# Mutating a minibinder against a bacterial DUF2271 protein

The target is a DUF2271 domain-containing protein from bacteria.

Target sequence: MPKRLLLPLALLSAPLLAADMDVTVEIPRLQVAEYHRPYVAIWLEKPDQSHAADLAVWYDLKLKDKEGEKWLKDLRQWWRRSGRSLEMPVDGLSAATRAVGTHSLKFSDSRTPLQALPAGEYRLVVEAVREVGGRELLRLPFSWPPQQTETQSIQGESELGAIRLTLNP

Starting binder: MTEEEQELQEDLDDLQEQLQELQEEVREENPELSTIVTVLIILISIVASSSLSFSEKKRLFKKIDRAKNRVKTEYRLQRERRR

Folding the sequences together gives this model.
Amino acid sequence: MPKRLLLPLALLSAPLLAADMDVTVEIPRLQVAEYHRPYVAIWLEKPDQSHAADLAVWYDLKLKDKEGEKWLKDLRQWWRRSGRSLEMPVDGLSAATRAVGTHSLKFSDSRTPLQALPAGEYRLVVEAVREVGGRELLRLPFSWPPQQTETQSIQGESELGAIRLTLNP
Amino acid sequence: MTEEEQELQEDLDDLQEQLQELQEEVREENPELSTIVTVLIILISIVASSSLSFSEKKRLFKKIDRAKNRVKTEYRLQRERRR
């Protein structure tokens, strides 16, 4: 006897799955006389630049005597909006600098830092700075939570390559 | 004032603060670096109070900031040699 379909109840249920945010950051190869890996901060802000949530801070966290912390203030926007109020390192936020290439981060609203993010309009911000180098800051606006899968990207000009933001309901 | 103009003004203010902090750090230990930092403080103050255009201020800011970072690196290297 063929098995009867019991899937109608599953199809009528709204999934209770958390919304996801995927961020990719390209650290570009640069032709410069003196190369240092960039410090990078990734965070969310409201359109008025008020701070909403930190996502990642890549810096030289393992240097002796916390010497890597002396350069965090050169992430000027991040420092003004968040970093000066933090006691570094912060678990889940702080990590080492990244090599040239594309790096992915995944976040879910089932846990920190997105768990309590109110619905509204935001911008993803990526700021990078290099010792003996430049600084670049990129912004991607988005609405939270997503109503459908959305992908956006922006191309950096100097210290950052491509930044991609994907939101999944 | 545009968002970019506001951010440049904040960057100018931050660089002034950063240079004052660096001066306090180097003043008694390295008179040559201290002199360089004094010049940078004067230059950023001139840029901040000037009637230069946004693009001119941003270009000069980047040059002064790059010089500040070279001082920070040189000071760190000199301290490492004294150990």

Each mutation's effect is inferred from a modelled interface, so structures and outcomes alike are computed, not measured.

## Trial 1: E7V, E21N, N69L

Q: What happens with E7V and E21N in the binder's first helix and N69L in its third?

A: Predicted binding is greatly reduced. In the starting design, our first template, binder E7 hydrogen-bonds to target Q49 and forms a salt bridge with target R139. Binder E21 pairs with target K73, and binder N69 rests against target W71. The variant cannot be placed reliably on the target. Losing two acids may be the cause, but no mutation can be singled out.

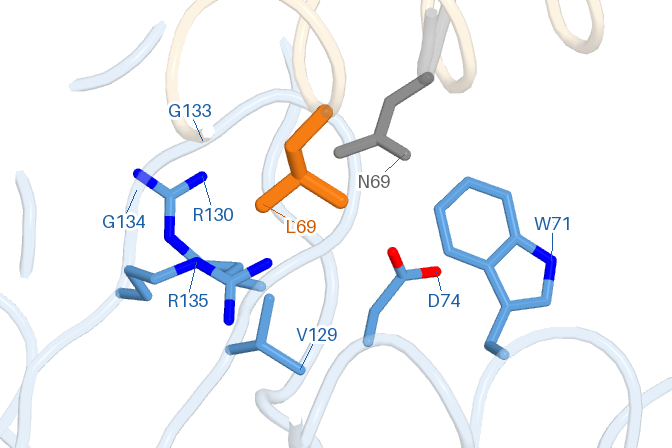
N69L, with the old side chain gray, the new one orange, and target residues including W71 and D74 blue. These views use one predicted model apiece and draw its polar contacts as dashes; the text follows the consensus of the predictions, so the two can differ.

## Trial 2: E7R, E10V, L15Q

Q: How do E7R, E10V and L15Q, all in helix 1, fare together?

A: They score far below the template. Binder E10 normally pairs with target R80 and R81, while binder L15 only grazes target R76. The variant's position is too uncertain to read contacts from, but removing two acids and adding an arginine plausibly suits this arginine-rich surface poorly.

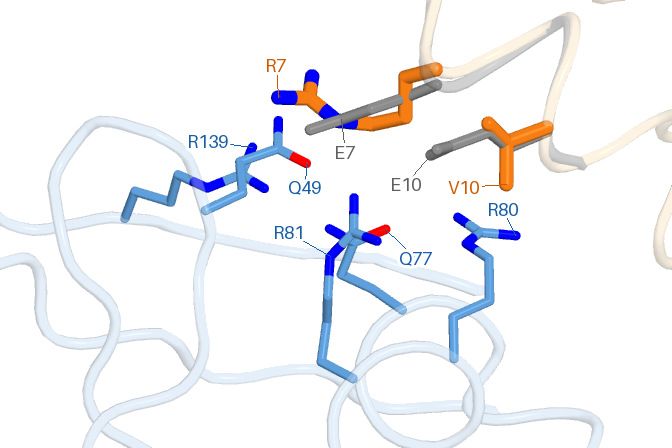
E7R and E10V laid onto the earlier design's pose, with target Q49, R80, R81 and R139.

## Trial 3: V39I

Q: Does V39I, a slightly larger side chain in helix 2, matter?

A: Predicted binding is essentially unchanged, and the template stays. Neither valine nor isoleucine makes a lasting contact with the target here, which probably explains the indifference.

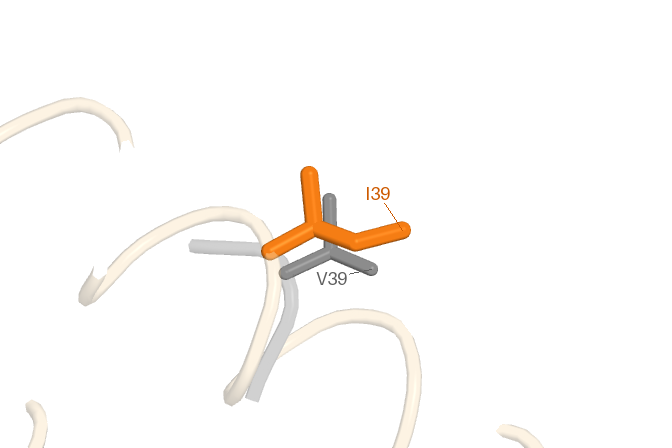
V39I, with no target residue close enough to draw.

## Trial 4: E10Q

Q: What does E10Q do by trading an acid for a similarly shaped amide?

A: It is expected to hurt. Binder Q10 still lies against target R80 and hydrogen-bonds to it, but the salt bridges to target R80 and R81 are gone. Binder F61 also loses its contact with target R76. Shape and polarity seem not to replace the charge at position 10.

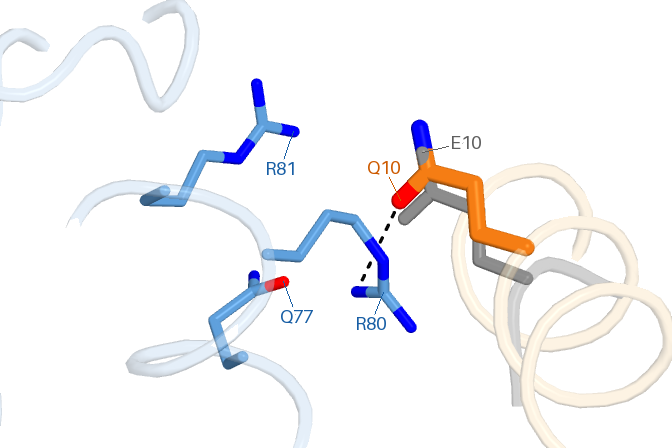
E10Q with target Q77, R80 and R81.

## Trial 5: E7P

Q: What follows when E7P puts proline in helix 1?

A: Predicted binding falls sharply, and no dependable arrangement of the complex emerges. Proline cannot reproduce the glutamate's bonds to target Q49 and R139. It also lacks a backbone amide hydrogen, so it may distort the helix.

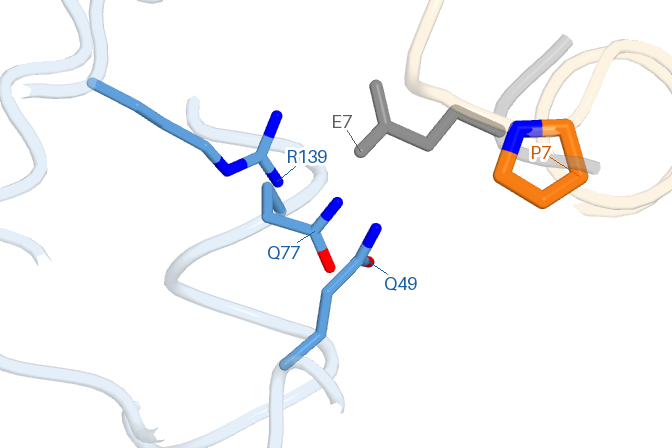
E7P with target Q49, Q77 and R139.

## Trial 6: E7G, D14I, R76W

Q: How does the binder respond to E7G and D14I in helix 1, plus R76W in helix 3?

A: It scores far below the template. The mutations remove the charges that link binder E7 to target R139, binder D14 to target R80, and binder R76 to target E131. Any of these losses could matter, and the modelled placement is too doubtful to show what the new side chains do.

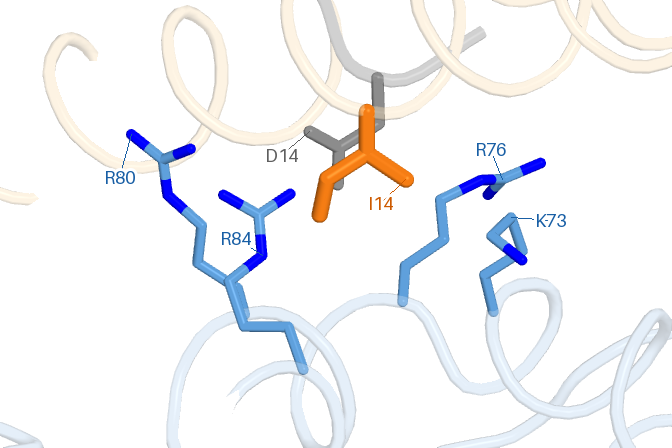
D14I with target K73, R76, R80 and R84.

## Trial 7: D14V

Q: What is the effect of D14V alone?

A: It is expected to hurt badly. Binder V14 touches target R76 and R80 but cannot keep the aspartate's salt bridge to R80. Its neighbours rearrange: binder D11 leaves target R80 for target R76, and binder D13 takes up target R80. Farther away, binder R83 loses target D65. The new pairings apparently do not make up for an acid at position 14.

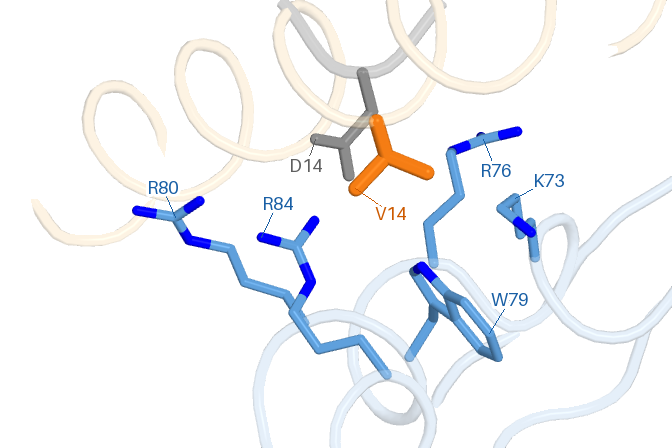
D14V with target residues including R76 and R80.

## Trial 8: E10M, D11E, N69F

Q: Where do E10M, D11E and N69F leave the design?

A: Far below the template. Binder F69 fits against target W71, D74, V129 and R135, but binder M10 and E11 hardly reach the target. The salt bridges these two positions made with target R80, R81 and R135 disappear. That loss may dominate, though the phenylalanine's own effect cannot be separated.

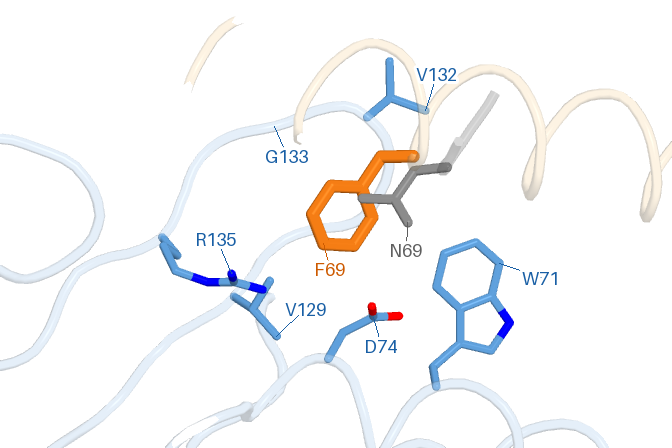
N69F with target residues including W71, D74, V129 and R135.

## Trial 9: N69H

Q: What does N69H do in helix 3?

A: Predicted binding is improved, and this variant becomes the template. Binder H69 keeps the asparagine's contact with target W71 and adds one with V132. It also hydrogen-bonds to target D74 and to the backbone of target R130 and V132. A ring that both packs and hydrogen-bonds seems well matched to this partly polar site.

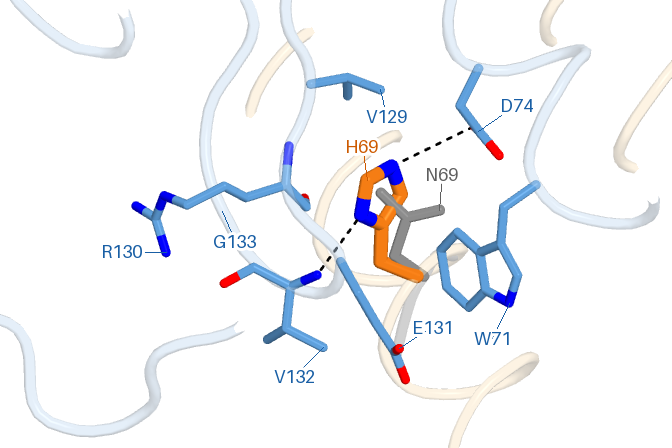
N69H with target residues including W71, D74, R130 and V132.

## Trial 10: R70E

Q: With H69 in place, what comes of the charge reversal R70E next door?

A: Predicted binding is greatly reduced. Both side chains merely brush target V132, so direct contacts do not explain the drop. Repulsion from nearby target E34 is one possibility.

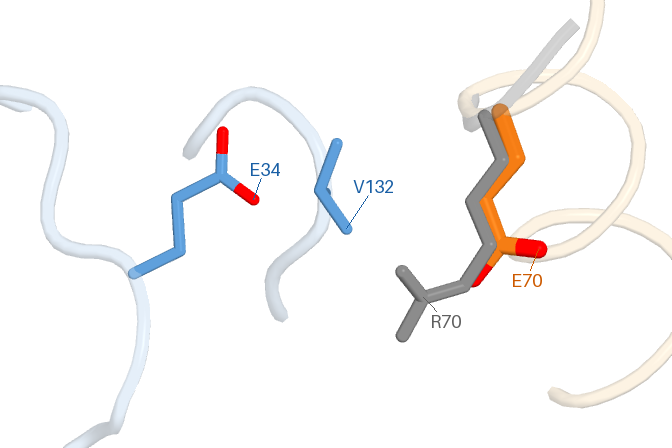
R70E with target E34 and V132.

## Trial 11: T73V

Q: How does T73V, which swaps a hydroxyl for a methyl in helix 3, compare?

A: It scores above the template and is carried forward with H69. Binder V73 gives up the threonine's hydrogen bond to target E131, but stays against that residue and now meets target W71. The added nonpolar contact seems to outweigh both that loss and the loss of binder H69's bond to the target R130 backbone.

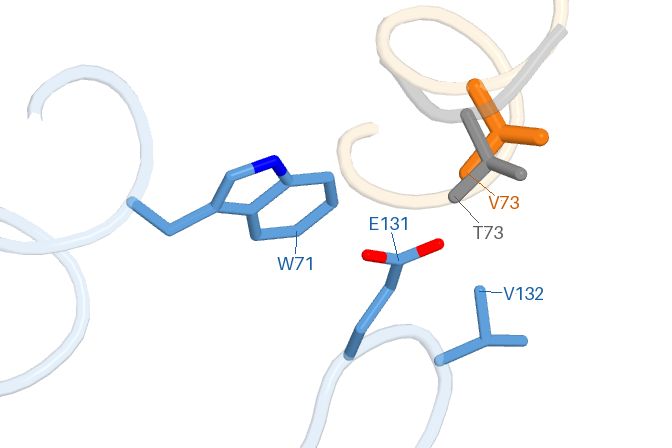
T73V with target W71, E131 and V132.

## Trial 12: Q18D, D65M, K72M

Q: What is the net effect of Q18D in helix 1 with D65M and K72M in helix 3?

A: Predicted binding is about the same, so the template is kept. Binder D18 trades a hydrogen bond to the target K73 backbone for a salt bridge with target R76. Binder M65 lies against target D74 and R76, shedding both a repulsion from the first and a salt bridge with the second. Binder M72 contacts target K70 and W71 but lacks the lysine's salt bridge to target D74. Gains and losses may cancel.

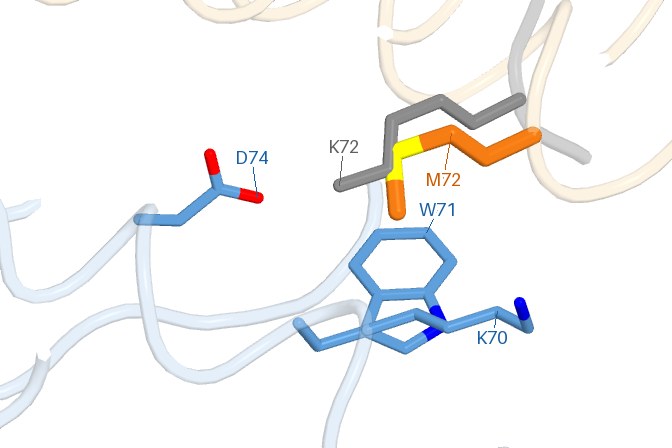
K72M with target K70, W71 and D74.

## Trial 13: E7L

Q: How does E7L fare, given that leucine sits comfortably in helices?

A: Predicted binding is reduced. Binder L7 only skims target Q49 and R139, where glutamate made polar bonds, and binder D14 no longer nestles against target R80. Since leucine should preserve the helix, the missing carboxylate is the likelier cause.

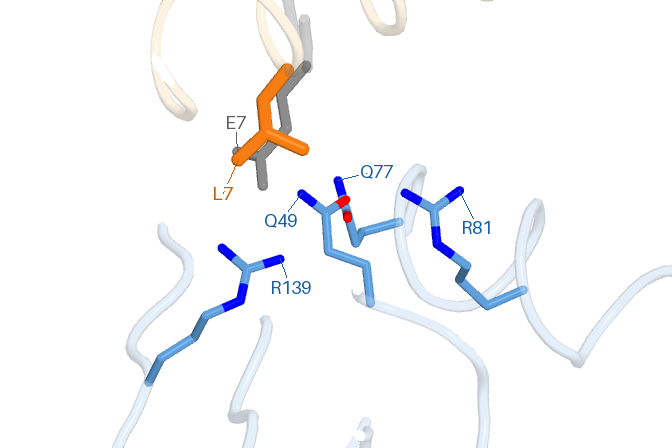
E7L with target Q49, Q77, R81 and R139.

## Trial 14: E7V

Q: And what about E7V on its own?

A: It scores far below the template. Binder V7 touches target Q77 but makes neither of the glutamate's bonds. Binder E3 also loses its hydrogen bond to target Q49 and comes near the like-charged target E45. Valine's poorer fit in helices may explain why it costs more than leucine.

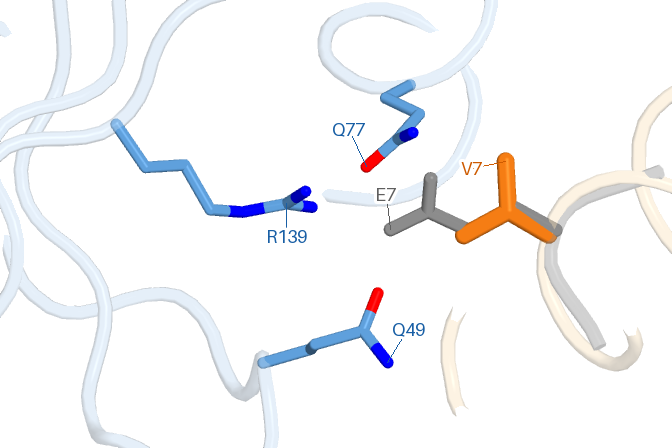
E7V with target Q49, Q77 and R139.

## Trial 15: D13E, K72M, E74D

Q: What results from D13E in helix 1 with K72M and E74D in helix 3?

A: The set is expected to help, and all three mutations enter the template. Binder M72 rests on target K70 and W71, giving up the lysine's bonds to target D74 and the K70 backbone. Binder positions 13 and 74 have no persistent target contact before or after, while binder R70 gains a salt bridge with target E34. K72M also appeared in a neutral combination and is never tested alone, so the credit belongs to the set.

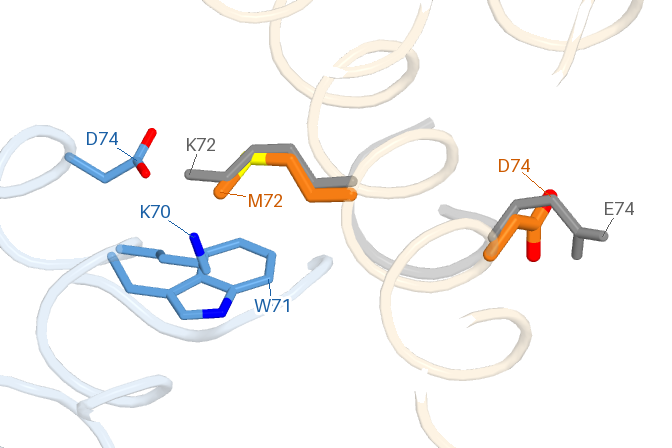
Binder K72M and E74D with target K70, W71 and D74.

## Trial 16: F61I

Q: What happens when F61I replaces an aromatic ring in helix 3 with a branched side chain?

A: Predicted binding is reduced, and the template keeps F61. The ring lies against target R76, whereas isoleucine finds no stable contact. Binder E10 and D11 also lose their salt bridges to target R80, although D11 gains one with target R135. The ring may help hold helix 1 in position on the target.

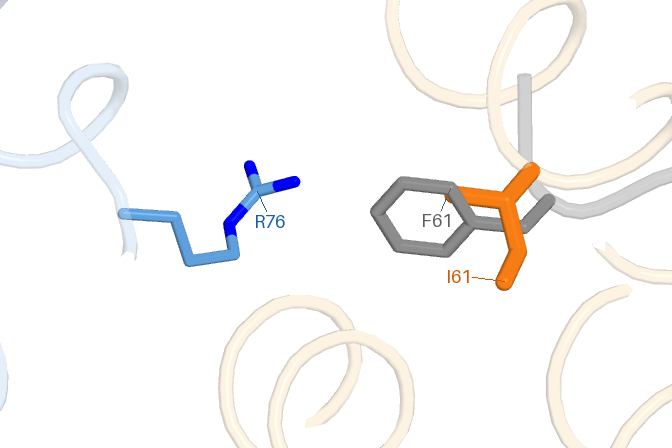
F61I with target R76.

## What this target wants

The best design comes from trial 15. It carries D13E, N69H, K72M, T73V and E74D, and its predicted binding is greatly improved over the start.

Final binder: MTEEEQELQEDLEDLQEQLQELQEEVREENPELSTIVTVLIILISIVASSSLSFSEKKRLFKKIDRAKHRVMVDYRLQRERRR

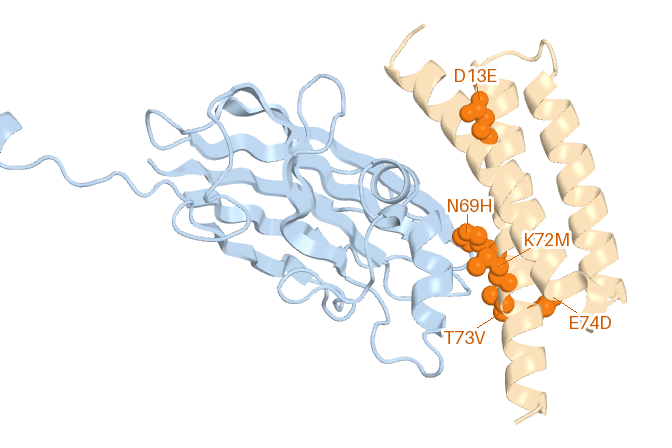
The final complex, with the target pale blue, the binder pale orange, and side chains that differ from the start as orange spheres.

The predictions favor an acidic face on helix 1. Single mutations support binder E7 against target Q49 and R139, binder E10 against target R80 and R81, and binder D14 against target R80. Binder E3, D11, E21 and E25 add salt bridges, though none is tested alone.

On helix 3, they favor more mixed chemistry: an aromatic ring at position 61 against target R76, histidine at 69 to pack and hydrogen-bond among target W71, D74 and V132, and a small nonpolar valine at 73 beside target W71. Arginine at 70 suits target E34, and methionine at 72 is favored only as part of a combination.

The changes to avoid are removing the acids at binder positions 7, 10 and 14, reversing the charge at 70, and giving up the ring at 61. Added nonpolar contact is predicted to pay near target W71, but not where it replaces a salt bridge from helix 1 to the target's arginines.